The starting design is a 121-residue nanobody set against ribosomal protein S18 acetylase RimI from Lachnospiraceae. Structures and binding outcomes here all come from computation, not experiment.

Target: MDINVFSKEYVVKKLQKDDIPEIYNLCSKNKLYYDYRPPYVTEQSIESDMKAVPLGKTISDKFYVGYFNGDKLVAILDLICRYPNPQAAYIGFFMVDADSQKQGIGSDIISQLSTVLVDNGFNTIQLAWVYGNPQAEAFWTKNGFVKFGDVCELKNYSVIRAKKEI

Starting nanobody: QVQLVESGGGLVQAGGSLRLSCAASGFTVSDYAMRWYRQAPGKEREWVAAIYTRGGRTYYADSVKGRFTISRDNAKNTVYLQMNSLKPEDTAVYYCNVDVLHPGRYFAEYWGQGTQVTVSA

Folding the sequences together gives this model.
Amino acid sequence: MDINVFSKEYVVKKLQKDDIPEIYNLCSKNKLYYDYRPPYVTEQSIESDMKAVPLGKTISDKFYVGYFNGDKLVAILDLICRYPNPQAAYIGFFMVDADSQKQGIGSDIISQLSTVLVDNGFNTIQLAWVYGNPQAEAFWTKNGFVKFGDVCELKNYSVIRAKKEI
Amino acid sequence: QVQLVESGGGLVQAGGSLRLSCAASGFTVSDYAMRWYRQAPGKEREWVAAIYTRGGRTYYADSVKGRFTISRDNAKNTVYLQMNSLKPEDTAVYYCNVDVLHPGRYFAEYWGQGTQVTVSA
Repeated sequence: MDINVFSKEYVVKKLQKDDIPEIYNLCSKNKLYYDYRPPYVTEQSIESDMKAVPLGKTISDKFYVGYFNGDKLVAILDLICRYPNPQAAYIGFFMVDADSQKQGIGSDIISQLSTVLVDNGFNTIQLAWVYGNPQAEAFWTKNGFVKFGDVCELKNYSVIRAKKEI
Repeated sequence: QVQLVESGGGLVQAGGSLRLSCAASGFTVSDYAMRWYRQAPGKEREWVAAIYTRGGRTYYADSVKGRFTISRDNAKNTVYLQMNSLKPEDTAVYYCNVDVLHPGRYFAEYWGQGTQVTVSA
């Protein structure tokens, strides 16, 4: 997939190690996210996230990208292709800059991503959000994601899985 | 590689008992909620029991409460379903299930292949 077609409004770039301070600045402003999903972000955790892939995937299946308005990073997307199955794409992380908040920035990005994924033969997008986080539930439900399966308890929080048929 | 392998199914008379095992590999069973489901011929898969991470709390479907017990053995990385006072209505394929968090926040659901339990009148 060509990341240049991910957005008509924003320049989309693969995020690199040198981008970590800017990524950290975006993430650290979203305290509510980390209150629901500890631990709090660090530059080390960002570097680890940039390299992480699920079992059976490689870095070639991963898109860890930033959405830029001019020189300003406005959103981060972590996408794994063909996971957990060959027709699905998985959103591991998606965050919109709190200071750049306009109604619909996140929804526009997800809508255009869905179109790109359909054009590349995908039929679903999957993710999980922290159970009990009302902002996450509202955003993903608004964007056509439907909860499935049971709440999944972890040590410090629980998650609920969701999918969007595209 | 995450894998779940069920065993211990078989033919048993009503009122009898069976113990099912779910041997897990690729993750640690104490780190995740583990679940049993069952599916009778021509019916939808239904939840039976769960064992949760915090405090080892257990939950059961009303149809099996008091008769079935879910437990785990962390040393063997195995989850059990002890089924007592079995009824013909308990006849089904029994499945073990888990949702695993992989590095990078990638969640995936896994199922075993199932083990047949048949309860004769």

Numbering runs sequentially along each chain, not by an antibody scheme. The binder's CDR3 lays Arg105, Tyr106 and Phe107 against a surface that includes the target's Asp49, Asp78, Ile80, Tyr90 and Val159. CDR1 and CDR2 meet the target loop around Glu153 and Leu154. Each round modifies the incumbent, the best design so far.

## Round 1: position 31

Is D31E predicted to hurt or help binding? Neither, so the incumbent stays. Asp31 in CDR1 only grazes the target's Glu153 and Leu154. Glutamate keeps the charge and also brushes Lys155, but remains peripheral.

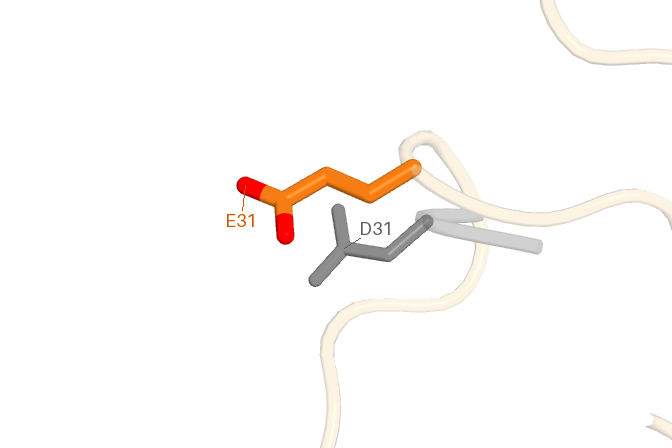
D31E, with no target residue close enough to draw; close-ups show old side chains in gray, new ones in orange and target residues in blue. Each close-up shows one of several predicted models, with close polar atoms joined by dashes; the description keeps to bonds found in a majority of the models.

## Round 2: position 35

Is predicted binding lower or higher after R35G? Lower, and Arg35 stays. This CDR1 arginine forms a salt bridge with the target's Asp150, though it also lies near the like-charged Arg161. Glycine gives up the bridge and adds backbone flexibility. Either could matter, but the variant has no reliable pose to inspect.

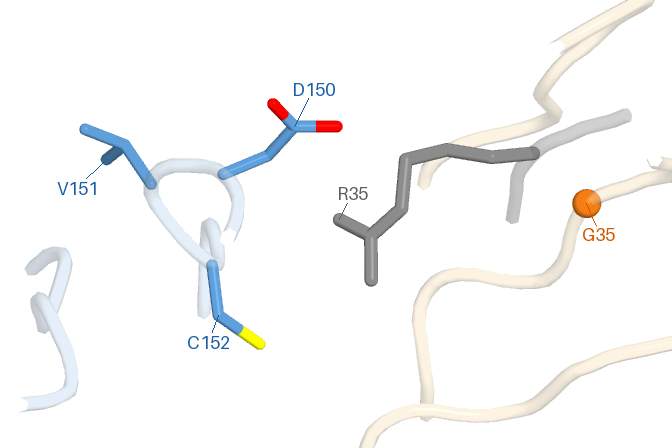
R35G with target residues Asp150, Val151 and Cys152.

## Round 3: position 102

Should H102M go forward into affinity maturation? No; it is predicted to undermine binding. His102 in CDR3 rests against the target's Pro54 and Leu55. Flexible methionine may replace that flat ring poorly, although its placement is too uncertain to say.

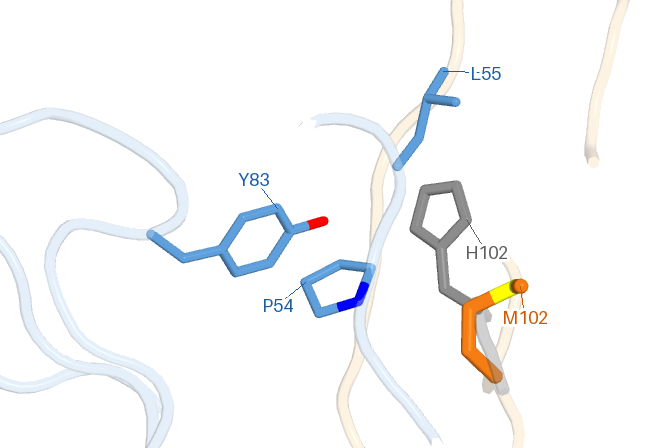
H102M with target residues Pro54, Leu55 and Tyr83.

## Round 4: positions 52, 105 and 106

How should Y52K+R105L+Y106V rank against the incumbent in predicted binding? Below it, so the set is dropped. The binder's Tyr52 lies against the target's Glu153, Arg105 pairs with Asp49, and Tyr106 hydrogen-bonds to Lys62 and Asp78. The replacements remove both rings and the charge at 105. No dependable pose emerges, and the blame cannot be divided.

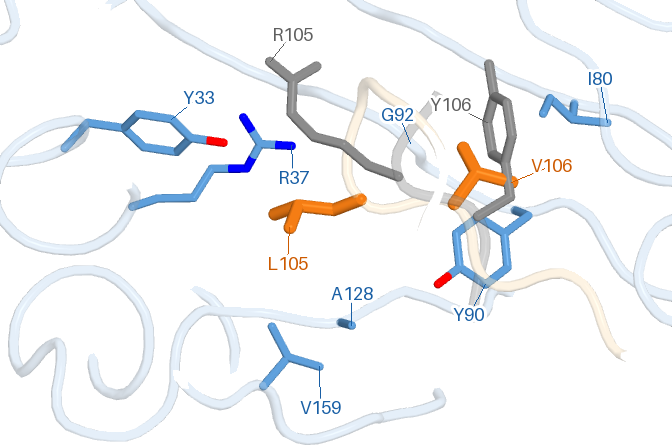
Y106V and R105L with target residues including Arg37, Ile80, Tyr90 and Gly92.

## Round 5: position 99

Would you expect D99W to loosen the binder's hold? No, the predicted hold is about the same, and Asp99 stays. This CDR3 aspartate touches the target's Cys152 and forms a salt bridge with Arg161. Tryptophan cannot make that bridge, which suggests it is dispensable, but the variant's uncertain pose leaves the tie unexplained.

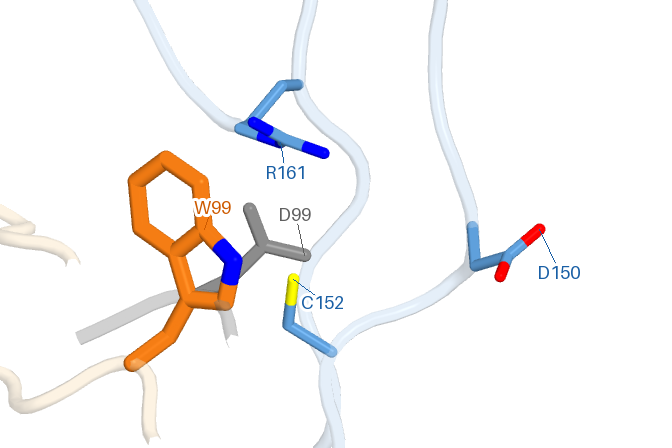
D99W with target residues Asp150, Cys152 and Arg161.

## Round 6: position 105

Does R105H show enhanced predicted affinity? No, it is comparable, and the incumbent stands. Arg105 pairs with the target's Asp49 and hydrogen-bonds to Tyr33, but sits close to the positive Arg37. Histidine hydrogen-bonds to both Asp49 and Arg37, so relief from repulsion may offset the lost salt bridge.

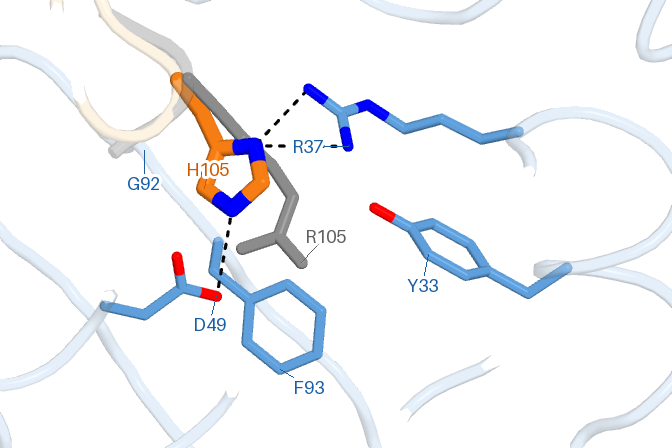
R105H with target residues Tyr33, Arg37, Asp49, Gly92 and Phe93.

## Round 7: position 103

Does P103A hurt or help in the model? It helps, and the variant becomes the incumbent. Pro103 skims the target's Ala52, Val53 and Pro54, and alanine skims only Ala52. The gains lie next door: the binder's Gly104 backbone now hydrogen-bonds to the target's Arg37, while Arg105 leaves Arg37 and adds a salt bridge with Asp78. Removing proline's constraint probably lets CDR3 settle better.

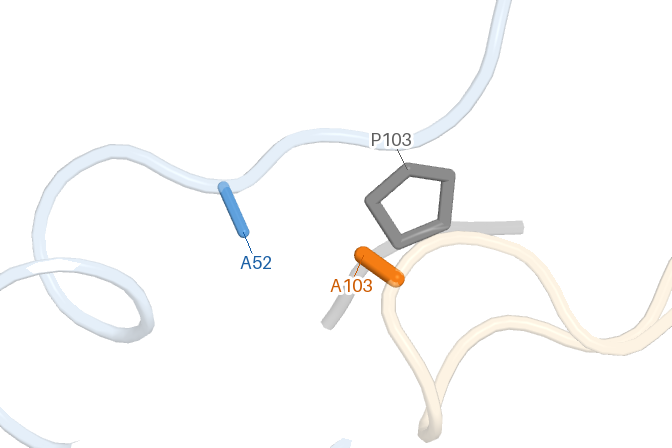
P103A with target residue Ala52.

## Round 8: position 105

Is computed binding lower or higher after R105A? Essentially the same, so Arg105 is retained. Alanine loses the salt bridges to the target's Asp49 and Asp78 and touches only Gly92. Together with the histidine result, this suggests the charge pairs earn little overall, perhaps because burying charges costs them their water.

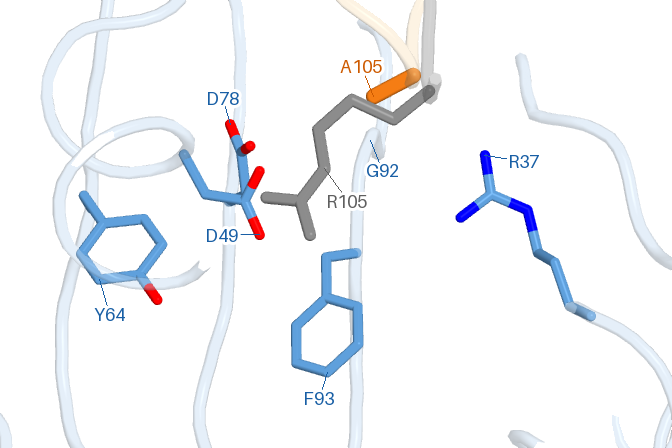
R105A with target residues including Arg37, Asp49, Asp78 and Gly92.

## Round 9: positions 32, 101 and 106

Should Y32W+L101F+Y106V be carried forward? No; predicted binding falls sharply. The binder's Tyr32 and Leu101 both lean on the target's Leu154, and both become bulkier, while valine removes the ring and hydroxyl of Tyr106. Crowding or lost packing could be responsible, but no trustworthy pose or single replacement separates them.

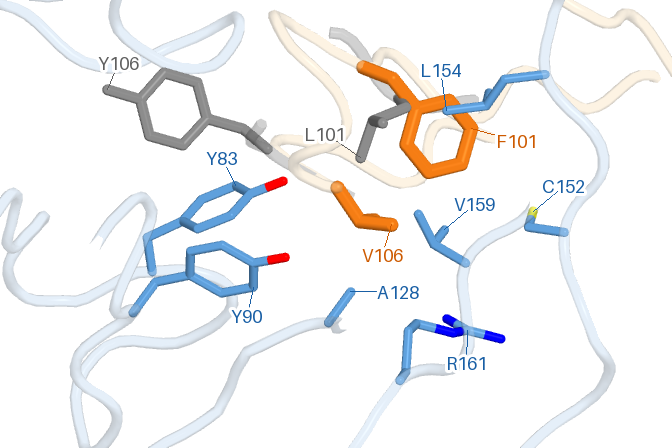
Y106V and L101F with target residues including Tyr83, Tyr90, Leu154 and Val159.

## Round 10: position 101

Where does L101Y rank in predicted binding? Below the incumbent, so Leu101 stays. Tyrosine keeps the contact with the target's Leu154 and reaches Val159. However, the binder's Arg54 loses its salt bridge to Glu153, Asp99 leaves Cys152, and Tyr106 no longer packs against Asp78. The larger ring seems to unsettle contacts elsewhere.

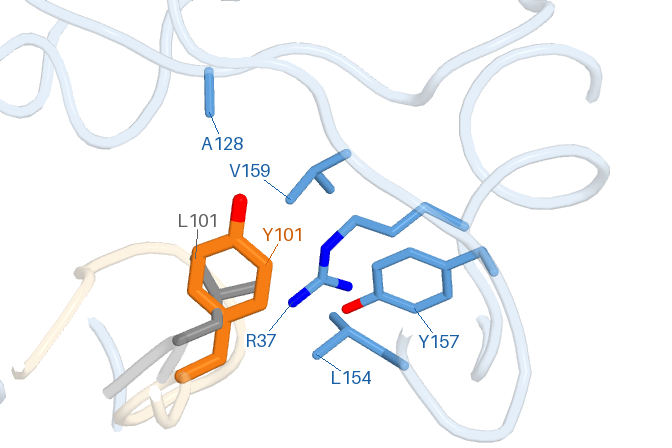
L101Y with target residues including Leu154, Tyr157 and Val159.

## Round 11: position 106

Would you expect Y106L to loosen the hold? Yes, the predicted loss is large, and it is rejected. Tyr106 nestles among the target's Val53, Pro54, Ile80, Tyr83, Tyr90 and Gly92, hydrogen-bonding to Lys62, Asp78 and the Ala52 backbone. Leucine is shorter and has no hydroxyl, and the variant finds no convincing pose. This pocket apparently needs more than hydrophobicity.

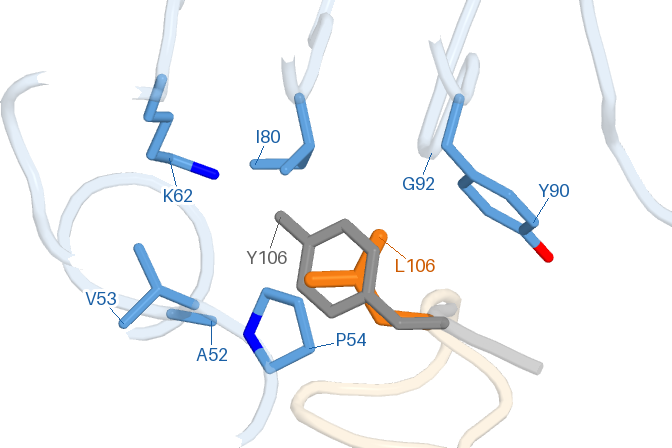
Y106L with target residues including Pro54, Lys62, Ile80 and Tyr90.

## Round 12: position 107

Does F107L show enhanced computed affinity? Yes, greatly, and it becomes the incumbent. Phe107 touches the target's Cys152 and Val159, whereas leucine touches Val159 and Arg161. Both make backbone hydrogen bonds to Tyr83 and Tyr90. The binder's Arg105 backbone gains a bond to Tyr90 and Asp31 packs against Lys155, though Glu109 loses its bridge to Arg161. A smaller hydrophobe may seat better, but these exchanges do not fully explain so large a gain.

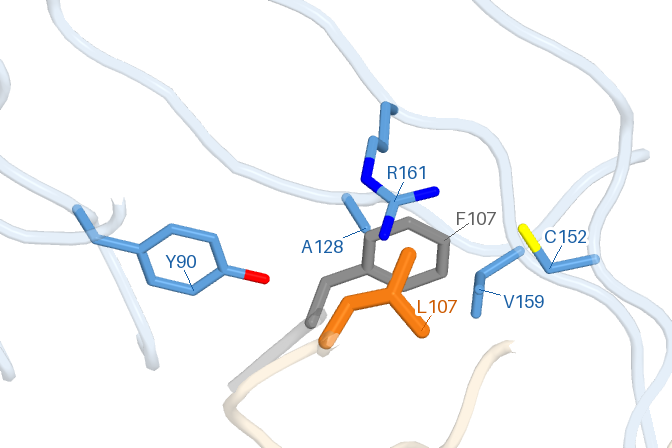
F107L with target residues Tyr90, Ala128, Cys152, Val159 and Arg161.

## Round 13: position 31

Does D31N hurt or help predicted binding? Neither, and the incumbent stays. Aspartate and asparagine both rest against the target's Lys155 and share a backbone-to-backbone hydrogen bond with it. That bond needs no side-chain charge, which may explain the tolerance.

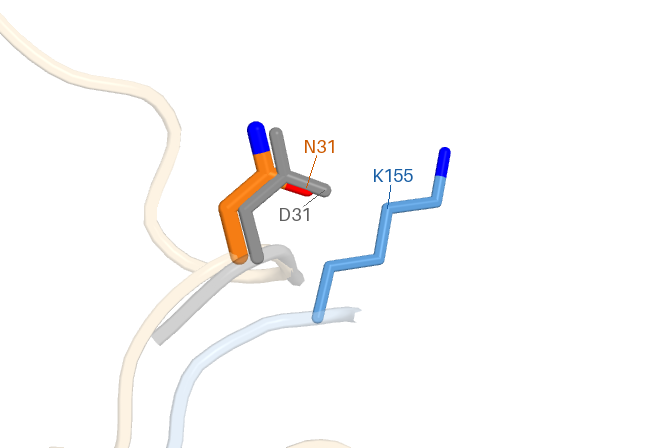
D31N with target residue Lys155.

## Round 14: position 108

Is modelled binding lower or higher after A108G? About the same, so it is not adopted here. Either residue makes only glancing contact with the target's Tyr83 and Arg161. The binder's Tyr110 gains packing against Leu55 while Arg105 loses its backbone bond to Tyr90, apparently an even trade.

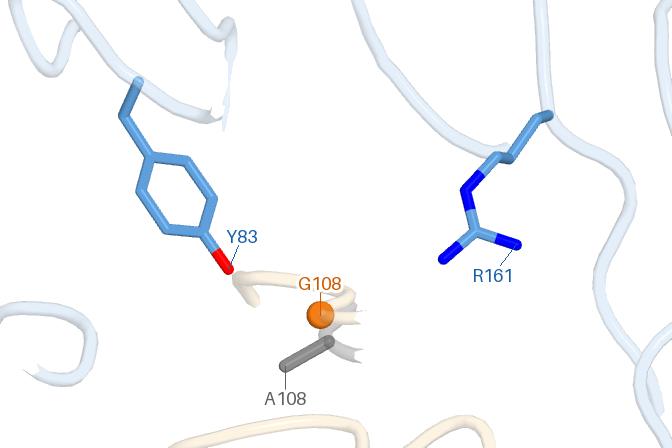
A108G with target residues Tyr83 and Arg161.

## Round 15: positions 31, 53 and 108

Should D31N+T53P+A108G go forward? Yes; it is predicted to boost binding and becomes the incumbent. Proline in CDR2 gives up Thr53's hydrogen bonds to the target's Glu153 and Leu154 but still packs against both. The binder's Arg54 gains a backbone bond to Glu153 and contact with Lys155, and Leu107 reaches Cys152. Asn31 keeps its backbone bond, and Gly108 remains marginal.

Since D31N and A108G are each neutral alone, proline is the likely contributor, perhaps by stiffening CDR2. It is never tried alone, so the combination may matter.

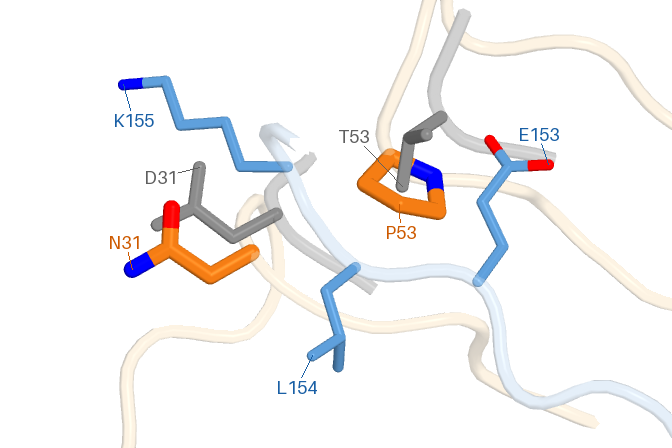
T53P and D31N with target residues Glu153, Leu154 and Lys155.

## Round 16: positions 56, 99 and 104

How does G56N+D99N+G104D rank in predicted binding? Below the incumbent, which stays. The binder's position 56 has no lasting target contact either way. Asn99 turns the salt bridge with the target's Arg161 into a hydrogen bond, and Asp104 keeps the backbone bond to Arg37. Replacing loop glycines may introduce strain, but the contacts single out no cause.

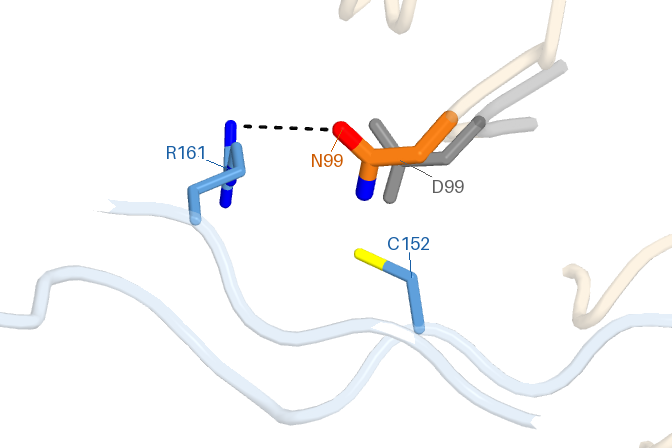
D99N with target residues Cys152 and Arg161.

## Round 17: positions 35, 106 and 107

Would you expect R35S+Y106K+L107I to loosen the hold? Yes, severely in the prediction, and the set is discarded. The binder's Arg35 by now has no stable target contact. Lysine replaces the pocket-filling ring of Tyr106, and isoleucine shifts the branching of Leu107, which lies against the target's Ala128 and Val159. Round 11 makes the loss of tyrosine a suspect, but no reliable pose emerges and no replacement is isolated.

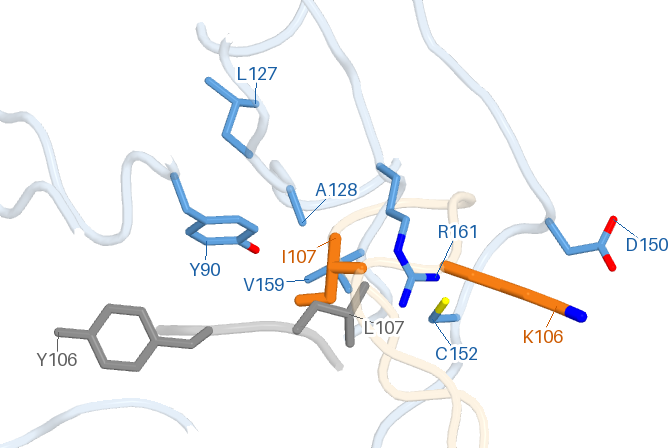
Y106K and L107I, laid onto the earlier design's pose, with target residues including Tyr90, Ala128 and Val159.

## What the target wants

The best design overall comes from round 15 and carries D31N+T53P+P103A+F107L+A108G. Its modelled interface is confident, and its predicted binding is far better than the start's.

Final nanobody: QVQLVESGGGLVQAGGSLRLSCAASGFTVSNYAMRWYRQAPGKEREWVAAIYPRGGRTYYADSVKGRFTISRDNAKNTVYLQMNSLKPEDTAVYYCNVDVLHAGRYLGEYWGQGTQVTVSA

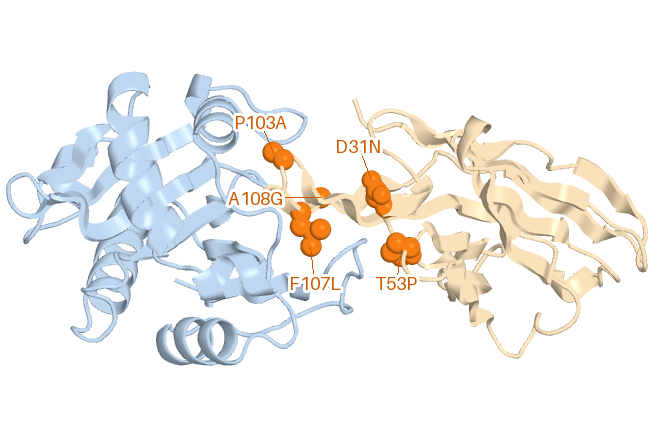
The final complex, with the target pale blue, the binder pale orange and side chains that differ from the start as orange spheres.

The predictions favor an interface carried by CDR3. Binder position 106 suits tyrosine, with a ring for the pocket by the target's Ile80 and Tyr90 and a hydroxyl for Lys62 and Asp78. Position 107 prefers leucine to phenylalanine, and 103 prefers alanine to proline. Leucine at 101 and histidine at 102 outperform the single replacements tried.

Along the target's Glu153 to Lys155, the favored design combines the binder's Pro53 with Arg54 and Arg57, whose salt bridges to Glu153 are not tested directly. Binder positions 31, 105 and 108 tolerate the single changes tried, as does 99, less certainly. The predictions argue against removing Tyr106, putting a bulky ring at 101 or cutting Arg35 back to glycine.